The helical site on this Gins51 C-terminal domain-containing protein from unclassified Cenarchaeum poses a mixed chemical problem: a binder must cover exposed leucines and methionines while accommodating the charged and polar residues among them. The starting design, a 69-residue minibinder, meets it mainly through its first and third helices. All structures and changes in binding are computed, and none is confirmed by measurement.

Target sequence: MGDITVNQLHGIVLRESESDAILEIDANTYQSISELLSRLRRQAFDGMENDLRDSLVNAMSDLSGMLLRMRLEKASKSANVDTNNLVDEERYILDAYEEQQERLALVAAATSKGKTQLLKYVSDRYRSRMITVRLLKDVDTLTGSDYESYGPFEAEDVATIPYVNARALMSQGSATRIRWTD

Starting binder: SEEFREELERIVSGFVKVAKEPFEDNPDFREAYREFVRAMKEAEGKSLAEKLKVFRKFLQDVLDILKNQ

Structure prediction before any mutation:
Amino acid sequence: MGDITVNQLHGIVLRESESDAILEIDANTYQSISELLSRLRRQAFDGMENDLRDSLVNAMSDLSGMLLRMRLEKASKSANVDTNNLVDEERYILDAYEEQQERLALVAAATSKGKTQLLKYVSDRYRSRMITVRLLKDVDTLTGSDYESYGPFEAEDVATIPYVNARALMSQGSATRIRWTD
Amino acid sequence: SEEFREELERIVSGFVKVAKEPFEDNPDFREAYREFVRAMKEAEGKSLAEKLKVFRKFLQDVLDILKNQ
């Protein structure tokens, strides 16, 4: 794993902007960029030189975001583009995009072809899923849509409960949804 | 594309605004800024890549000045 410089990061962005293909980059490129930006932030300066350093960091951070978007735009918009050069962080994003497209196609096709039972299955599965919430208020024991008991809860408890029950609590201001990666 | 060129212009403008003030009297900065302004005028209406080349040079010049302080 090699260090990356400001000049090298900018060079990667430049080469990517000059090509319709997704260019090969080091597998650790985004980790290396993160380390560069952290290093720049830690450099000690006085007065307005800190503001300049911070502006440089912001510019390089914005260029790294542009790099990511350029490469993913190439991957998502062209059937002819080879995606072998995408790195793991980019594949993580592309996988979610592809899942979204598959779900769109499923619902659109089921609607168009009169597959009413498939649409009902999708709806039923979505409504029956468990979600995790943070309680904002004390909540007495409730019977879930699955006929199981949940609670009692105190404010700031974290609970995994059926979606229908969570939605009711959230609409009342008694809970807020948390995502596992928050 | 057009949106990436607009994004680069915002990045450049934000950086130049901050960089210009603290180094107005630095001779190395004045030379780098003069060259940058000339090169950006020549890149007006040109591709994202041409503008990236100009910005790359200026960023490196400013970084070198900052490291020599």

Substitutions are always in the binder, and each variant is built on and compared with the baseline, the best design so far.

When p.Arg56Gly is introduced, the predicted complex is tighter. In helix 3, the arginine hydrogen-bonds to target Asn7 and rests against target His10, which glycine only grazes. Binder Phe15, Phe55 and Leu59 gain nonpolar contacts, although binder Lys53 loses its salt bridge to target Glu18. Removing the long side chain may let the helices settle more favorably. This variant becomes the baseline.

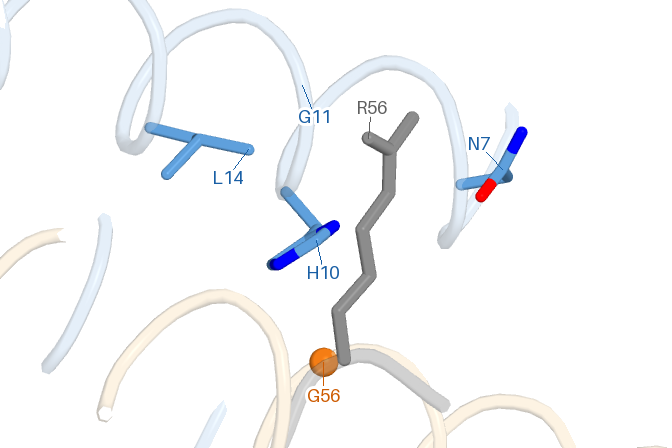
The p.Arg56Gly site, with the old side chain gray, the new residue orange, and target Asn7, His10 and Leu14 blue. Throughout, dashed lines are the polar contacts of just the one model drawn; only those that persist from model to model count as bonds in the text.

Where p.Ile11Tyr, p.Gly14Leu and p.Ala19Phe are made, predicted affinity falls steeply. In helix 1, Ile11 lies against target Ala59 and Asp62, while Gly14 and Ala19 skim target Ser55 and Leu52, respectively. The variant cannot be placed reliably on the target, so crowding by three larger side chains is only a plausible explanation. The baseline stands.

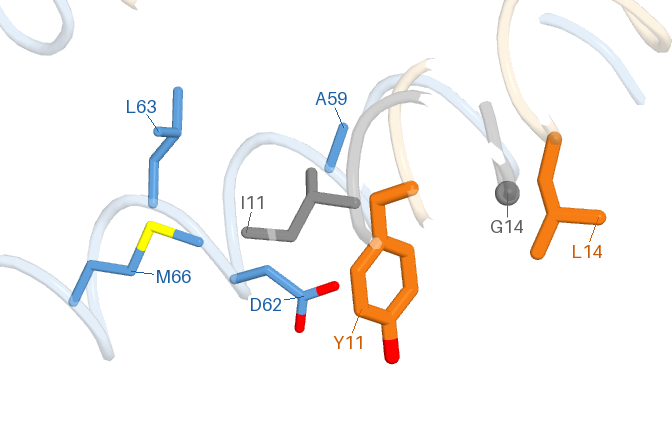
Substitutions p.Ile11Tyr and p.Gly14Leu with target Ala59, Asp62, Leu63 and Met66.

If p.Phe4Arg, p.Val16Ala and p.Gln69Asn are made, the binder is expected to bind worse. Arg4 keeps the phenylalanine's contacts with target Met66 and Met70 and pairs with target Glu73, but brings positive charge close to target Arg69. Binder position 16 has no persistent target contact, and the terminal Asn69 gains a hydrogen bond to target Glu49. Repulsion or loss of the ring may outweigh the gains, and the set is dropped.

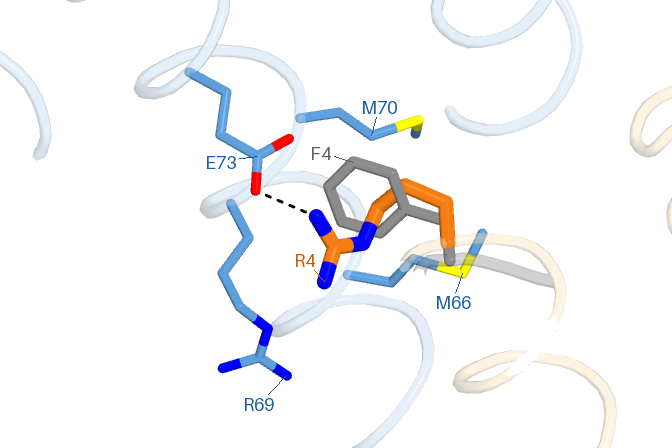
Substitution p.Phe4Arg among target Met66, Arg69, Met70 and Glu73.

Versus the baseline, the p.Phe4Tyr variant is predicted to be a far weaker binder. This helix 1 ring still lies against target Met66, Arg69, Met70 and Glu73, and tyrosine adds hydrogen bonds to that glutamate and the nearby target backbone. The contacts do not explain the loss, and the variant is set aside.

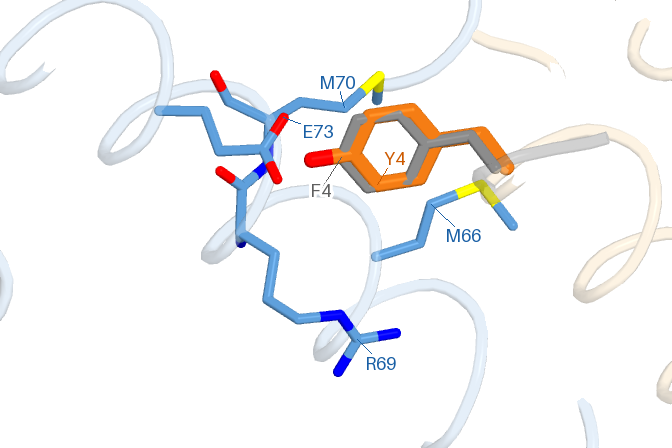
Substitution p.Phe4Tyr with target Met66, Arg69, Met70 and Glu73.

Together, the p.Phe4Tyr, p.Lys53Arg and p.Leu59Val substitutions enhance predicted affinity. Tyr4 makes the same contacts as it does alone. In helix 3, Arg53 exchanges the lysine's packing against target Leu14 for a salt bridge to target Glu18, and the shorter Val59 largely withdraws from target Leu56. Since tyrosine alone is unfavorable, the gain presumably depends on one or both helix 3 changes, perhaps through the restored charge pair. All three are carried forward.

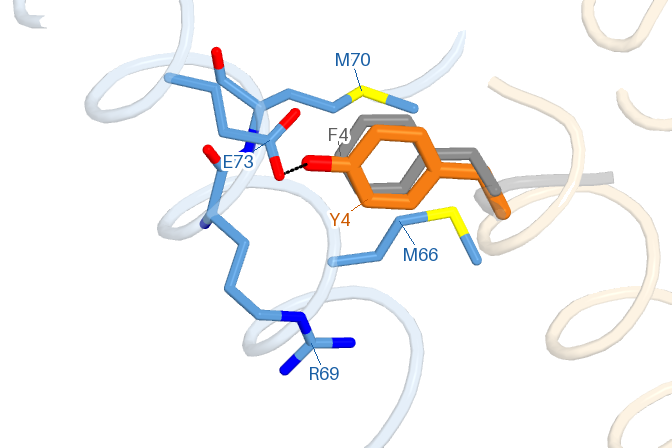
Target Met66, Arg69, Met70 and Glu73 around p.Phe4Tyr.

When p.Gly56Gln, p.Leu63Tyr and p.Leu66Asn are introduced, the modelled complex is much weaker. Gln56 engages target Asn7 and His10 much as the original arginine does. Tyr63 gives up the leucine's contact with target Val6, and Asn66 touches target Leu52 instead of Phe45 and Glu49. Renewed bulk at position 56 and poorer nonpolar packing near the end of helix 3 could both contribute. None is kept.

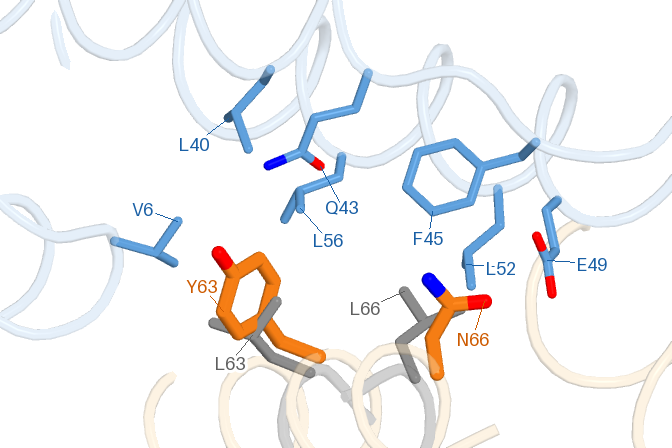
Substitutions p.Leu66Asn and p.Leu63Tyr with target Val6, Phe45, Glu49, Leu52 and Leu56.

Where p.Val18Asp, p.Gly56Ala and p.Leu66Gly are made, computed affinity drops sharply. Val18 covers target Asp51, Leu52 and Ser55, whereas aspartate retains only the serine and may be repelled by the acidic neighbor. Ala56 leans on target His10 in place of glycine's backbone hydrogen bond, and Gly66 abandons target Phe45 and Glu49. These effects cannot be separated, and the baseline is unchanged.

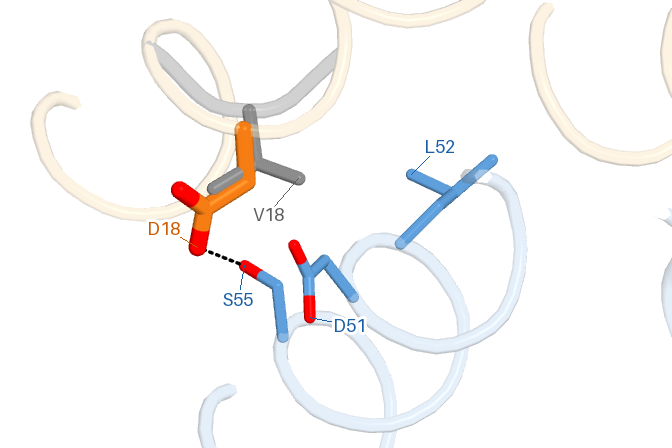
Substitution p.Val18Asp beside target Asp51, Leu52 and Ser55.

If p.Gly14Asn, p.Val18Ala and p.Pro22Ala are made, the binder is predicted to bind better. Asn14 gains a backbone hydrogen bond with target Ser55, Ala18 keeps only target Leu52 of the valine's partners, and Ala22 touches target Met48 and Leu52 just as proline does. Replacing glycine and proline may also steady helix 1, although no single cause is isolated. All three enter the baseline.

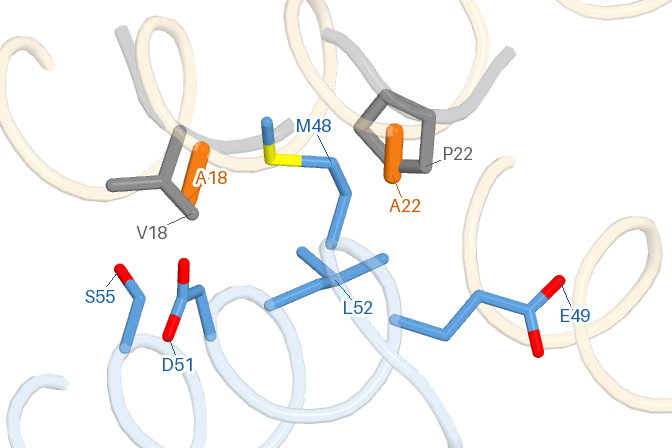
Substitutions p.Val18Ala and p.Pro22Ala with target Met48, Asp51, Leu52 and Ser55.

Versus the baseline, the p.Phe23Tyr variant is modelled as an about equally good binder. The ring stays against target Glu49 and Leu52 and adds a hydrogen bond to the glutamate, which may merely replace bonds to water. Phenylalanine is retained.

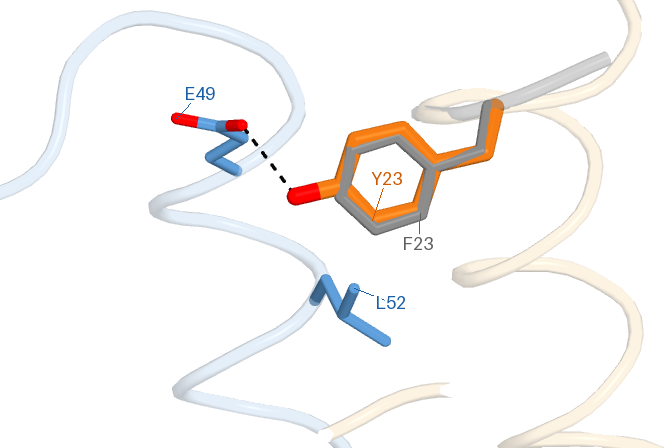
Substitution p.Phe23Tyr with target Glu49 and Leu52.

The p.Leu8Arg, p.Phe15Gln and p.Leu66Asp substitutions greatly reduce predicted affinity. In the baseline, Leu8 brushes target Leu63 and Met66, Phe15 covers target Leu52, Ser55 and Leu56, and Leu66 meets target Phe45 and Glu49. No dependable arrangement emerges for the variant, but polar and charged groups probably suit these largely oily patches poorly. The set is discarded.

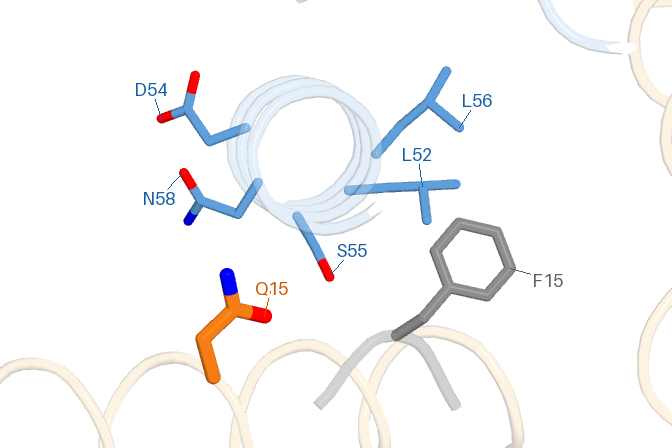
Substitution p.Phe15Gln, with the variant laid onto the earlier design's pose, near target Leu52, Ser55 and Leu56.

When p.Gly45Asn, p.Gln60Met and p.Gln69Asn are introduced, the predicted complex is about as tight as before. Binder loop position 45 makes no lasting target contact, and Met60 takes over the glutamine's packing against target Asn7. Asn69 hydrogen-bonds to target Glu49, perhaps to little effect at a mobile chain end. The baseline stays.

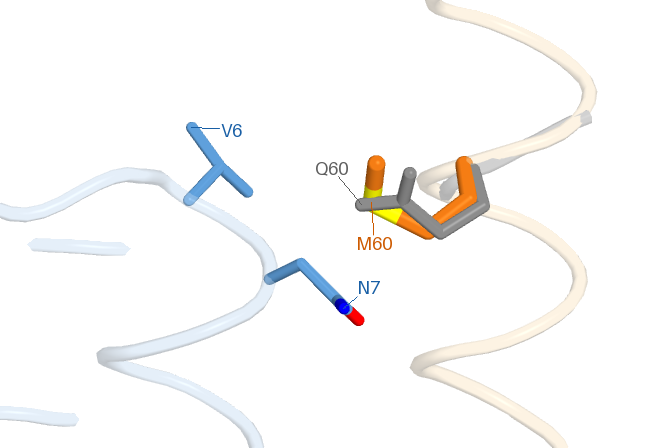
Substitution p.Gln60Met beside target Val6 and Asn7.

Where p.Leu63Tyr is made alone, predicted affinity is preserved. Tyrosine keeps the leucine's contacts with target Val6 and Leu56, reaches target Leu40 and hydrogen-bonds to target Gln43. It is not adopted, but its tolerance here suggests that the earlier loss involving it depends on the accompanying changes at binder positions 56 and 66.

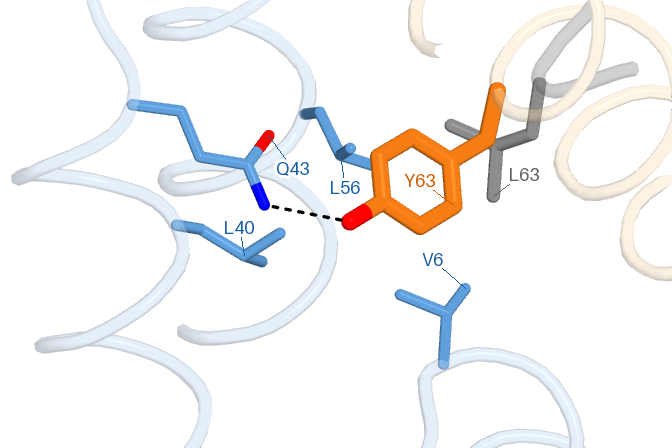
Substitution p.Leu63Tyr among target Val6, Leu40, Gln43 and Leu56.

If p.Glu7Tyr, p.Ala19Ile and p.Gln60Tyr are made, the binder is expected to bind far worse. Tyr7 replaces a salt bridge to target Arg69 with hydrogen bonds to that residue and the backbone of target Asp62. Ile19 presses on target Leu52, while Tyr60 scarcely reaches target Asn7. Binder Tyr4, Asn14 and Phe15 each lose an interaction, suggesting that added bulk unseats helix 1. None is carried forward.

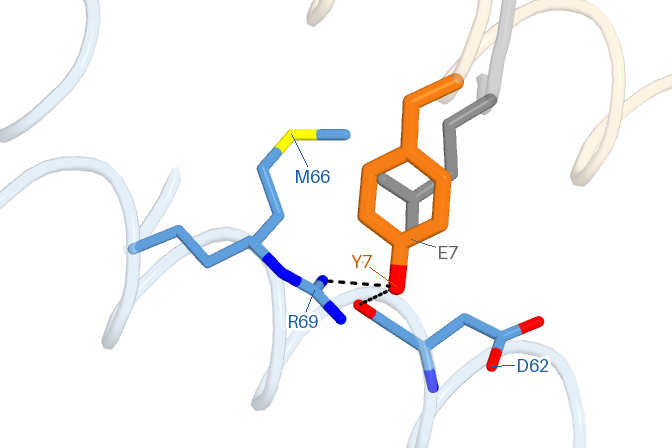
Substitution p.Glu7Tyr with target Asp62, Met66 and Arg69.

Versus the baseline, the variant with p.Ala19Phe, p.Leu52Ala and p.Arg53Tyr is predicted to be much the weaker binder. It removes the leucine that covers target Val13 and Leu14 and the arginine that pairs with target Glu18, and puts a large ring where alanine just reaches target Leu52. Its placement is too uncertain to assign new contacts, so lost anchoring and crowding remain inferences. The baseline holds.

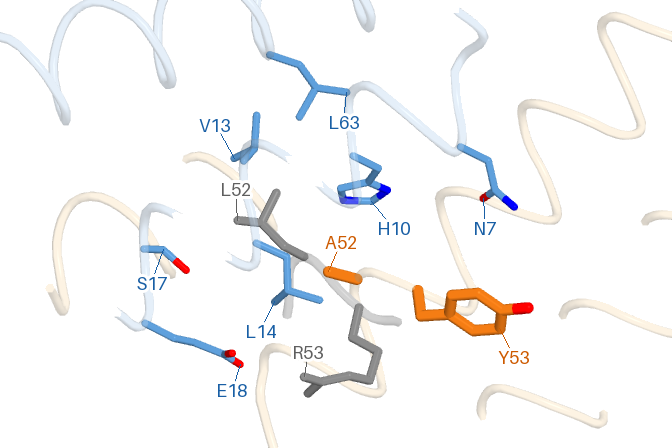
Substitutions p.Leu52Ala and p.Arg53Tyr with target His10, Val13, Leu14 and Glu18.

The p.Tyr4Phe, p.Asp25Asn and p.Gln60Met substitutions are together about neutral for predicted affinity. Phe4 keeps the ring's packing but loses the hydrogen bonds to target Met70 and Glu73, which therefore appear dispensable in this background. Binder loop position 25 stays out of steady contact, and Met60 rests on target Asn7. The set is not adopted.

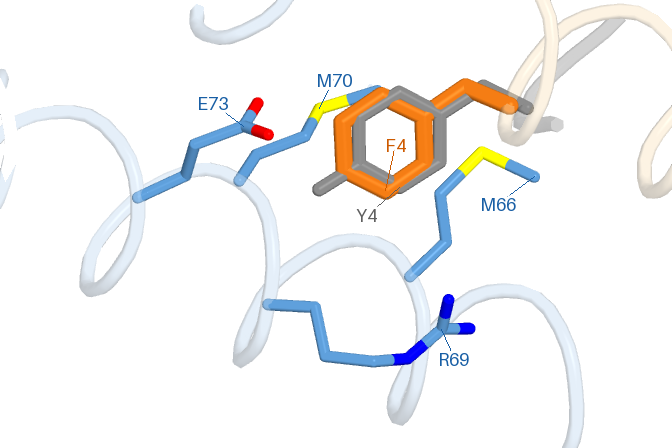
Substitution p.Tyr4Phe with target Met66, Arg69, Met70 and Glu73.

When p.Gln60Met is introduced alone, the modelled complex is essentially no different in strength. Both side chains lie against target Asn7, suggesting that a flexible residue of this length serves whether or not it is polar. Glutamine remains.

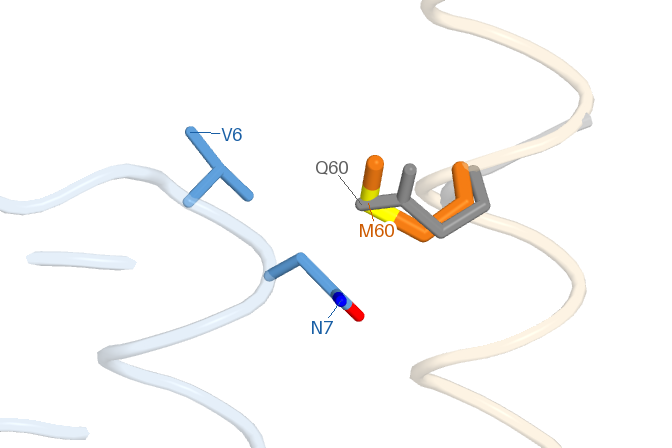
Target Val6 and Asn7 next to p.Gln60Met.

The best design overall carries p.Phe4Tyr, p.Gly14Asn, p.Val18Ala, p.Pro22Ala, p.Lys53Arg, p.Arg56Gly and p.Leu59Val. Its interface is modelled with confidence, and it is predicted to bind far better than the starting design.

Final binder: SEEYREELERIVSNFVKAAKEAFEDNPDFREAYREFVRAMKEAEGKSLAEKLRVFGKFVQDVLDILKNQ

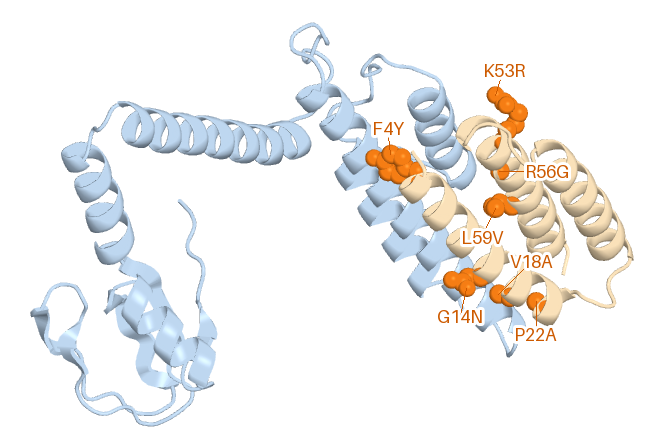
The whole final complex, with the target pale blue, the binder pale orange and side chains that differ from the start as orange spheres.

Along binder helix 1, the predictions favor an aromatic ring at position 4 against target Met66 and Met70, with the choice of phenylalanine or tyrosine depending on the background. The favored design also has Glu7 opposite target Arg69, Ile11 on target Ala59, and Phe15 and an aromatic residue at 23 around target Leu52. Asn14 and alanines at 18 and 22 are favored as a group.

Along helix 3, the predictions favor glycine at 56, the only gain traced to a single substitution. Binder Leu52 covers target Val13 and Leu14, binder Arg53 pairs with target Glu18, leucine or tyrosine at 63 meets target Val6, and binder Leu66 lies on target Phe45. Judging from combined substitutions, the changes to avoid are positive charge at binder position 4, an acid at 18, bulk at 19, and loss of the nonpolar side chains at 15, 52 and 66. Extra hydrogen bonds alone do not reliably improve predicted binding.